The target is a DUF2188 domain-containing protein from Kribbella.

Target sequence: MADPVELTVVQVRDGDRWRGVAVIDGRNYPDRASFDQAVMDAFDTLAELRIPSQLATRDVTATEPPSQLPAWYDYRKTLAPKGAGETE

Starting nanobody, numbered sequentially along its chain: EVQLVESGGGVVQPGGSLRLSCAASGSISNVFFVAWYRQAPGKQRELVALILGEDYAASADSVKGRFTISRVNAKDTVYLQMNSLRPEDTALYYCYMKLEEGPSNSDYWGQGTLVTVSS

The two are predicted to dock like this:
């Protein structure tokens, strides 16, 4: 039985909003460890540069279309309630 | 298979400028993360600048306003423009790319190009 597959949007602080800047799609990785490492690398490098950032993760299905359109990067409102503009 | 080749390093005086290039050979698609790192003798490697996703660019505080990372229209080339160079910028500079797609999740490192800033 295959492990759950996730998609993570990397977001950075942009004024009063979170801006999606990268989509990390678990379907493009050979295993969970590789996916987790990519997410961690993105988050850690932004933290090293002291850029306020957050991750928004959801499950994806094998039949879902690839997330390559700018709309994924602009889902701030959909992914924003967990801290966008509130705690800054 | 991707191979990264850096160029543009050299010796410059303080206040000078250099432009580093990183050319990727082979077919590149879905480059998720591009970065320049540097390592001075006896020190830990540090992140200097990155491009994340398509066009989000940022640089470390120590070089902010002096170094600019760029990529030319999804070409296989990444640049680091270095201005107002200081002796503490002396280091071996490495290009790094992480691909999102491939038979293996692969990190690619260049061999490095040496930058020496001396008076």
């Amino acid at each position: 039985m295959a492990d759950p597959v996730e998609l993570t949007v990397v977001q950075v602080r942009d004024g009063d909003r979170w801006r999606g800047v990268a989509v990390i799609d678990g379907r493009n990785y050979p295993d969970r460890a590789s996916f987790d490492q990519a997410v961690m690398d993105a988050f850690d490098t932004l933290a090293e540069l002291r850029i306020p950032s957050q991750l928004a993760t959801r499950d994806v299905t094998a039949t879902e279309p690839p997330s390559q359109l700018p709309a994924w990067y602009d889902y701030r409102k959909t992914l924003a309630p967990k801290g966008a503009g509130e705690t800054e | 298979e991707v191979q990264l080749v850096e160029s543009g390093g050299g010796v410059v005086q303080p206040g000078g400028s250099l432009r580093l290039s990183c050319a990727a050979s082979g077919s590149i698609s879905n480059v998720f993360f591009v970065a320049w790192y540097r390592q001075a003798p006896g020190k830990q490697r540090e992140l200097v600048a990155l491009i994340l996703g398509e066009d989000y660019a940022a640089s470390a505080d120590s070089v902010k306003g002096r170094f600019t990372i760029s990529r030319v229209n999804a070409k296989d080339t990444v640049y680091l423009q270095m201005n107002s160079l200081r002796p503490e910028d002396t280091a071996l500079y490495y290009c790094y790319m992480k691909l999102e797609e491939g038979p293996s999740n692969s990190d690619y490192w260049g061999q490095g190009t040496l930058v020496t800033v001396s008076s």

All structures and outcomes here are computed predictions, not measurements.

The starting nanobody is our reference until a variant improves on it. Its CDR2 residue Leu50 rests against Thr45 and Leu49 on a target helix. Does Leu50→Arg leave the target bound more firmly than the reference does?

Prediction: No, far less firmly. No reliable bound arrangement emerges, so there are no new contacts to read. A long, charged side chain probably suits this largely nonpolar patch poorly.

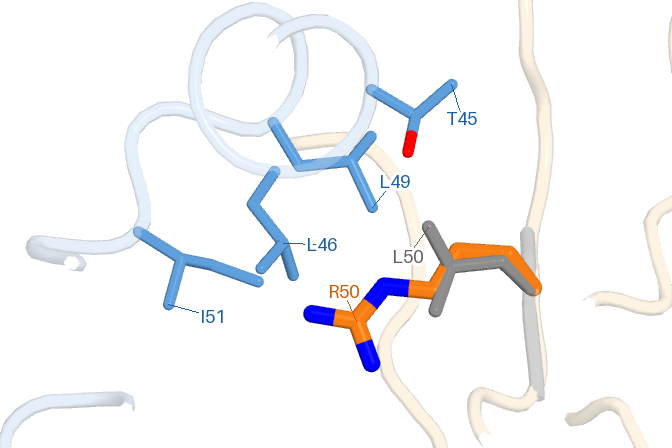
Leu50→Arg overlaid on the reference pose near target Thr45, Leu46, Leu49 and Ile51, with the old side chain gray, the new one orange and target residues blue. Each close-up shows one of several predicted models, with close polar atoms joined by dashes; only those that persist from model to model count as bonds in the text.

The binder's Asp55, also in CDR2, has no consistent contact with the target. Is Asp55→Glu harmful or helpful?

Prediction: Neither, apparently. The longer side chain forms a salt bridge with target Arg19, while binder Glu101 loses touch with target Asn28. The bridge may gain little over contact with water. Asp55 stays.

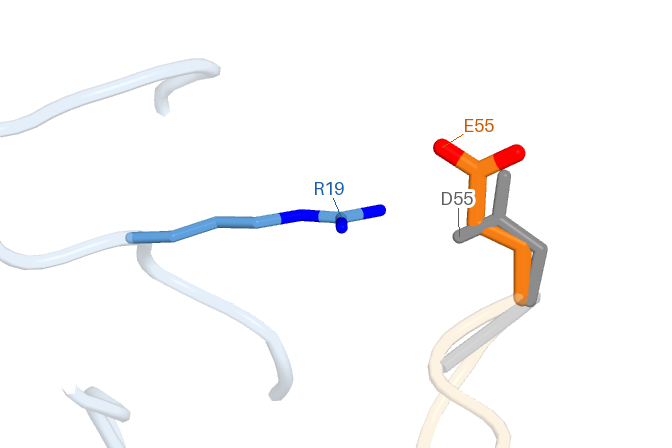
Asp55→Glu beside target Arg19.

Ser59 in CDR2 only grazes target Leu49. Does Ser59→Met leave the nanobody binding better or worse than the reference?

Prediction: Neither; binding looks about equal. Methionine also just brushes that leucine, so its extra nonpolar surface seems to go unused. Binder Phe33 gains a contact with target Asp41, but the reference stands.

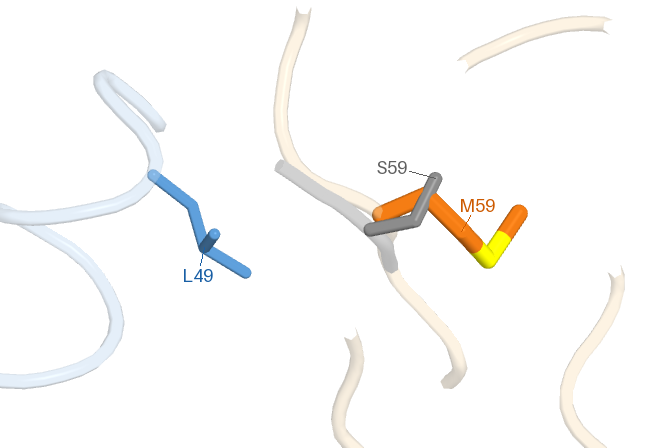
Ser59→Met beside target Leu49.

Phe32 in CDR1 sits against target Ala22, Ile24 and Ala42, while Tyr56 in CDR2 covers target Val12, Val21, Leu46 and Ile51. Does Phe32→Trp + Tyr56→Val damage binding?

Prediction: It does; binding suffers greatly. The variant finds no dependable placement. Tryptophan may crowd its site and valine may leave a hydrophobic patch uncovered, but this trial cannot separate the two.

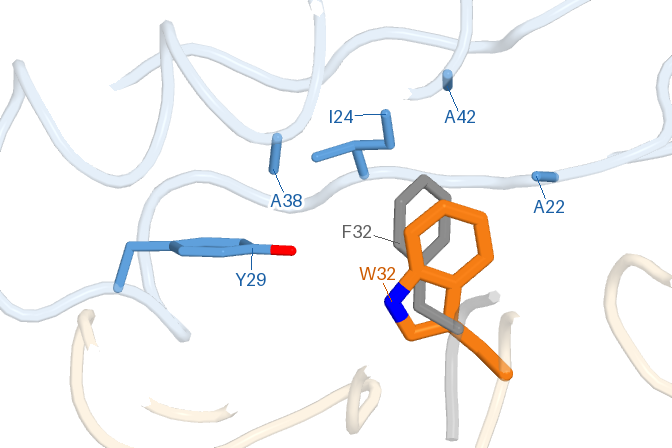
Phe32→Trp overlaid on the reference pose among target Ala22, Ile24, Tyr29, Ala38 and Ala42.

In CDR3, Glu100 hydrogen-bonds to the target's Asp25 backbone and to Asn28, and lies against target Asn28 and Tyr29. Binder Asn105 has no regular partner. Would Glu100→Ile + Asn105→Leu hold the target more firmly?

Prediction: No, less firmly. The nanobody docks differently, with Ile100 on target Ile24 and Leu105 on target Ala38, Asp41 and Ala42. The new packing may not repay the lost hydrogen bonds, though either substitution could be responsible.

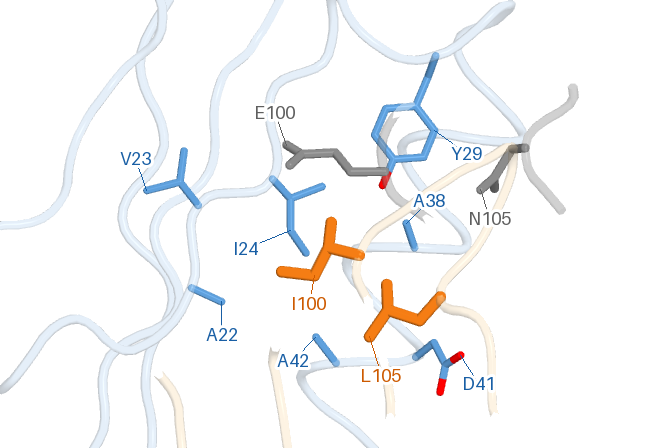
Glu100→Ile + Asn105→Leu with target residues including Ile24, Tyr29, Ala38, Asp41 and Ala42.

Phe33 in CDR1 leans on target Thr45, and Asp107 in CDR3 makes no lasting contact. Does Phe33→Ile + Asp107→Lys harm or help?

Prediction: It helps, apparently, and this variant becomes the reference. Both new side chains meet target Asp41, Ile33 through packing and Lys107 through a salt bridge. Turning a negative charge positive near that acid is a plausible benefit, although neither substitution is tested alone.

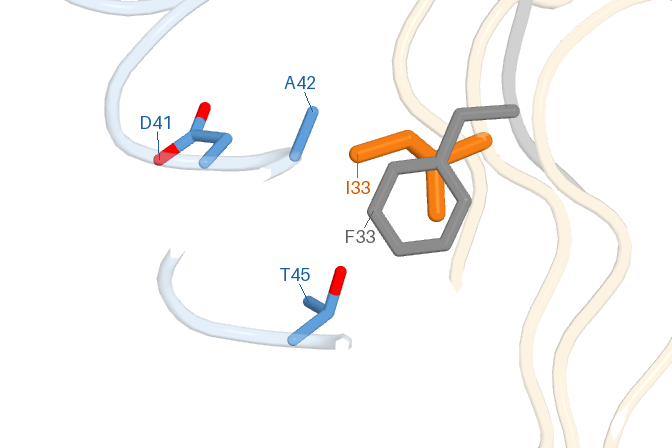
Phe33→Ile beside target Asp41, Ala42 and Thr45.

Leu52 in CDR2 touches Ala22 on a target strand and Ala42 and Leu46 on the target helix. Is binding better or worse with Leu52→Val?

Prediction: Far worse. No convincing complex forms. Valine is still hydrophobic, but it is shorter and branches nearer the backbone, which suggests that leucine's reach and shape matter here.

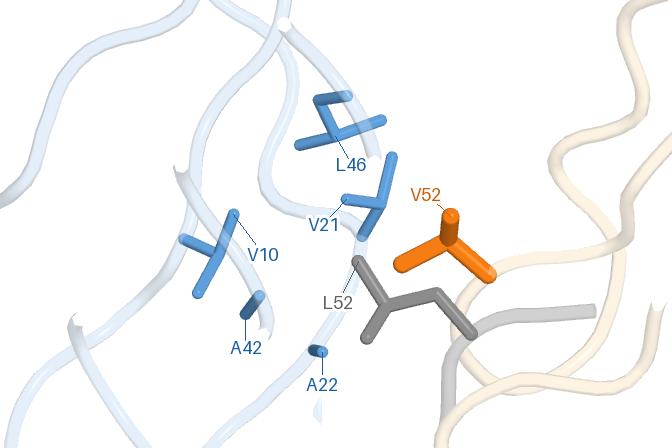
Leu52→Val among target Val10, Val21, Ala22, Ala42 and Leu46.

In CDR3, Lys98 lies along target Ala38 and Asp41, forming a salt bridge with the latter, and Glu100 now rests on target Tyr29. Does Lys98→Arg + Glu100→Asn damage binding?

Prediction: It doesn't; binding improves, and both substitutions join the reference. Arg98 keeps the bridge, while Asn100 hydrogen-bonds to target Tyr29 and the backbone of target Val23. Binder Glu101 adds a backbone hydrogen bond to the same tyrosine. Binder Ile33 and Leu52 pick up target Ala42 and Val21, respectively, as binder Phe32 leaves target Ala22. A short, neutral amide may fit the strand's edge better than an acid, but the credit belongs to the pair.

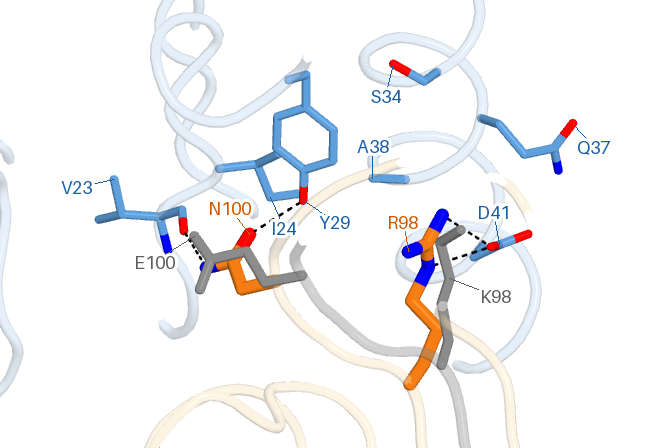
Lys98→Arg + Glu100→Asn with target residues including Val23, Tyr29, Ala38 and Asp41.

Binder Ser59 still skims target Leu49, and binder Arg98 touches target Ala38 and pairs with target Asp41. Does Ser59→Tyr + Arg98→Asn leave the target bound more firmly?

Prediction: No, far less firmly. Tyr59 hardly engages the target, and Asn98 offers target Asp41 a hydrogen bond in place of the salt bridge. The nanobody shifts, losing its hydrogen bonds from Asn100 to target Val23 and from Glu101 to target Tyr29. The missing charge and reach at position 98 are the likelier cause, though the tyrosine may contribute.

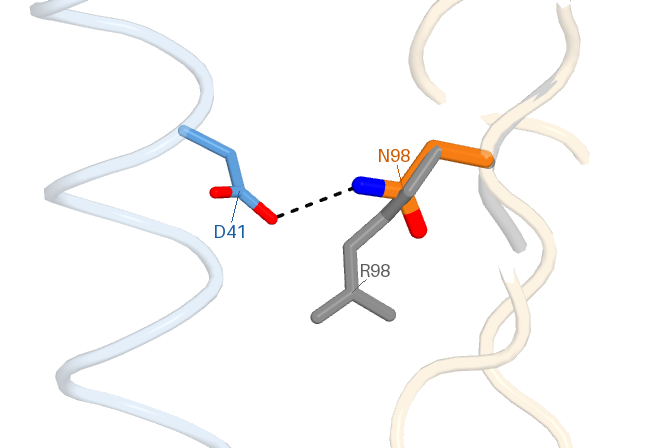
Arg98→Asn beside target Asp41, with the old binder overlaid on the new pose.

Phe32 in CDR1 now contacts target Ile24, Ala38 and Ala42. Is Phe32→Leu harmful or helpful?

Prediction: Helpful, apparently, so Leu32 enters the reference. It keeps target Ile24 and Ala38, though it and binder Ile33 both lose target Ala42. CDR3 gains a backbone hydrogen bond from Asn100 to target Tyr29, plus packing of Glu101 against target Asn28 and Pro103 against target Pro30. The smaller hydrophobic side chain may let that loop settle closer.

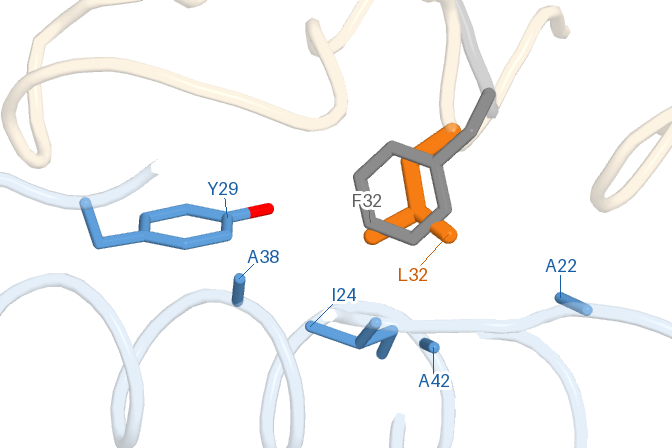
Phe32→Leu among target Ala22, Ile24, Tyr29, Ala38 and Ala42.

Binder Leu52 now nestles among target Val10, Val21, Ala22, Ala42 and Leu46, and Ser104 in CDR3 touches target Gln37. With Leu52→Gly + Ser104→Ala, does the nanobody bind the target better or worse than the reference?

Prediction: Worse. Gly52 merely grazes target Trp72, and Ala104 has no stable contact. Packing along the helix rearranges, and framework Leu47 loses its backbone hydrogen bond to target Glu48. Emptying the hydrophobic site probably costs the most, although both substitutions remove contacts.

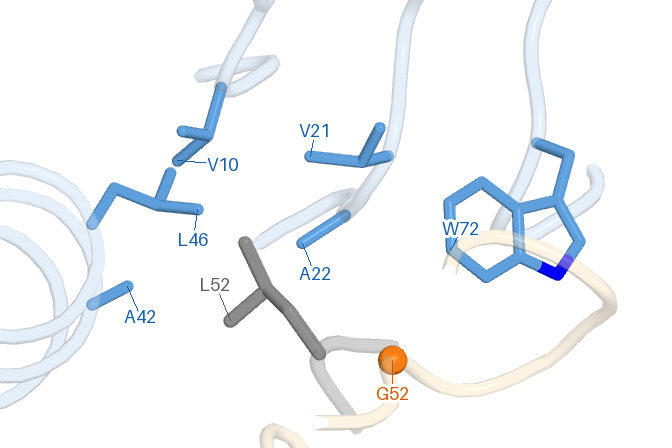
Leu52→Gly with target Val10, Val21, Ala22, Ala42, Leu46 and Trp72.

In CDR3, Pro103 meets Pro30 in a target loop, and Ser104 meets target Gln37. Does Pro103→Ile + Ser104→Thr damage binding?

Prediction: It doesn't; binding is stable. Neither new residue holds a contact, and binder Asn100 loses its backbone hydrogen bond to target Tyr29 as binder Glu101 leaves target Asn28. These contacts appear dispensable. The reference is unchanged.

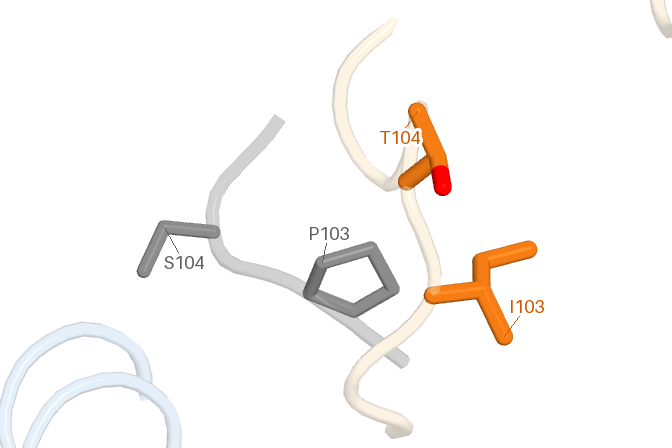
Pro103→Ile + Ser104→Thr, with the old binder overlaid on the new pose and no target residue near enough to draw.

Binder Leu32 lies against target Ile24 and Ala38, while Glu54 in CDR2 just reaches target Val21. Would Leu32→Ala + Glu54→Thr hold the target more firmly?

Prediction: No, far less firmly. Ala32 loses its hold on the target, and Thr54 remains marginal. Binder Tyr96 gains a hydrogen bond to target Asp41, but CDR3 loses its backbone hydrogen bonds to target Tyr29. Alanine is probably too small for this site, though its effect is not isolated.

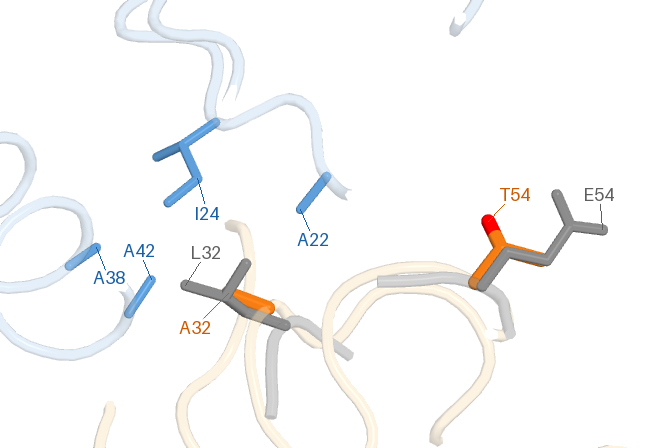
Leu32→Ala + Glu54→Thr with target Ala22, Ile24, Ala38 and Ala42.

Binder Glu54 brushes target Val21, and Glu101 in CDR3 touches target Asn28 and makes a backbone hydrogen bond to target Tyr29. Is Glu54→Ser + Glu101→Ser harmful or helpful?

Prediction: Neither, apparently. The serines reproduce those contacts, presumably because a glancing touch and a backbone bond ask little of a side chain. The reference keeps its glutamates.

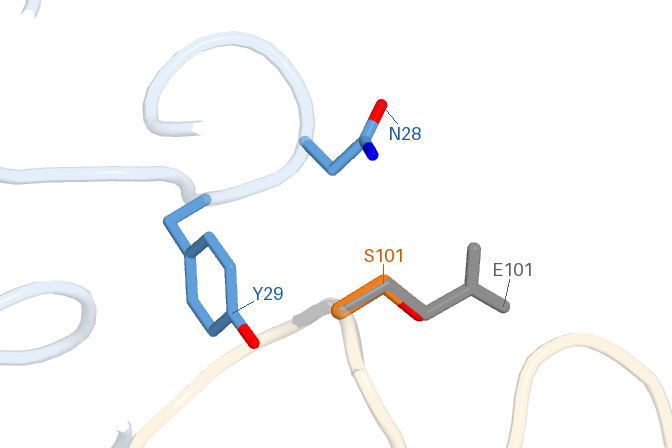
Glu101→Ser beside target Asn28 and Tyr29.

Binder Tyr56 spreads over target Val12, Arg19, Val21, Leu46 and Ile51, and binder Lys107 forms a salt bridge with target Asp41. Is binding better or worse with Tyr56→Trp + Lys107→Leu?

Prediction: Neither; it looks about equal, and the reference stands. Trp56 covers the same nonpolar residues, while Leu107 has no consistent partner. Another aromatic ring seems acceptable at position 56, and the lysine's bridge is either dispensable or compensated for.

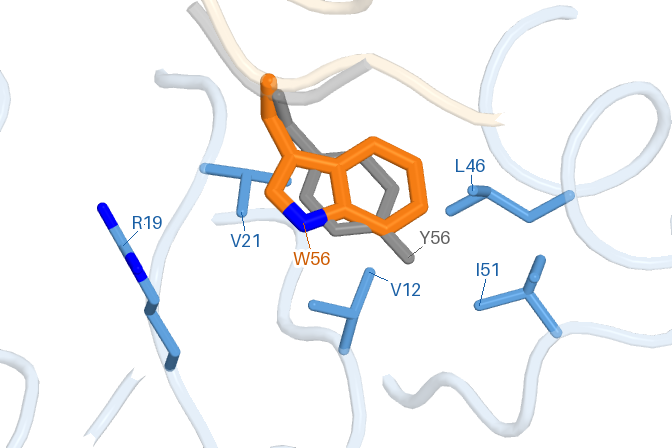
Tyr56→Trp among target Val12, Arg19, Val21, Leu46 and Ile51.

Binder Leu32 contacts target Ile24 and Ala38, and binder Leu52 contacts target Val10, Val21, Ala22, Ala42 and Leu46. Does Leu32→Trp + Leu52→Ile damage binding?

Prediction: It does; binding suffers greatly. Trp32 adds target Ala22 and Ala42, but Ile52 loses target Val10 and Ala22, and CDR3 gives up contacts with target Asn28, Tyr29 and Pro30. Tryptophan may push that loop aside, and isoleucine may share valine's awkward branching. Either could account for the drop.

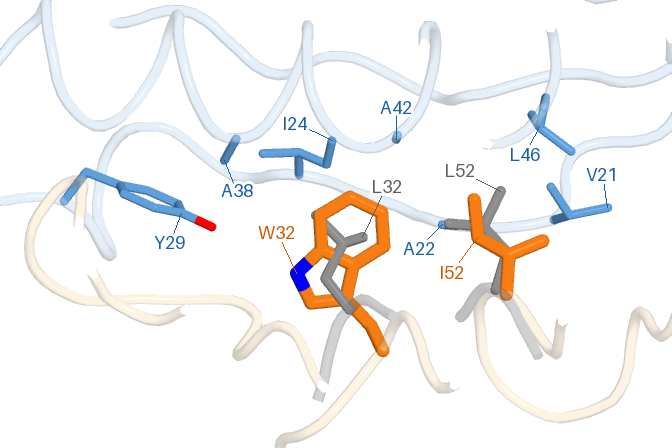
Leu32→Trp + Leu52→Ile with target Val21, Ala22, Ile24, Tyr29, Ala38, Ala42 and Leu46.

The best design overall carries Phe32→Leu + Phe33→Ile + Lys98→Arg + Glu100→Asn + Asp107→Lys. It is predicted to bind far better than the starting nanobody, with a confidently modelled interface.

Final sequence: EVQLVESGGGVVQPGGSLRLSCAASGSISNVLIVAWYRQAPGKQRELVALILGEDYAASADSVKGRFTISRVNAKDTVYLQMNSLRPEDTALYYCYMRLNEGPSNSKYWGQGTLVTVSS

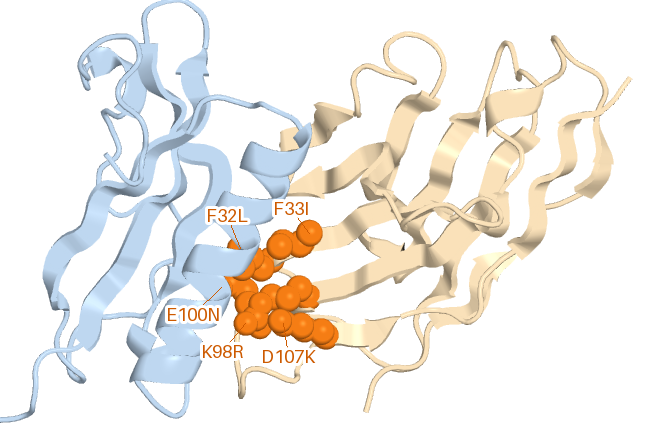
The whole final complex, with the target pale blue, the binder pale orange and side chains that differ from the start as orange spheres.

The predictions favor a binder that fits hydrophobic side chains closely between the target's strands and helix. That means leucine at binder positions 32 and 52, and an aromatic ring, tyrosine or tryptophan, at 56. Binder Leu50 and the untested framework Leu47 cover target Thr45 and Leu49.

Around target Asp41, they favor a long, positive side chain at binder position 98, accompanied by Ile33 and Lys107, although the lysine looks replaceable. Binder Asn100, adopted together with Arg98, supplies hydrogen bonds to target Val23 and Tyr29. Binder positions 54, 55, 59, 101, 103 and 104 accept some changes without predicted gain.

The models argue against arginine at binder position 50 and against shortening or reshaping Leu52. Paired substitutions also suggest, less certainly, avoiding alanine or tryptophan at 32, valine at 56, a short neutral residue at 98, and hydrophobic replacements at 100 and 105 together.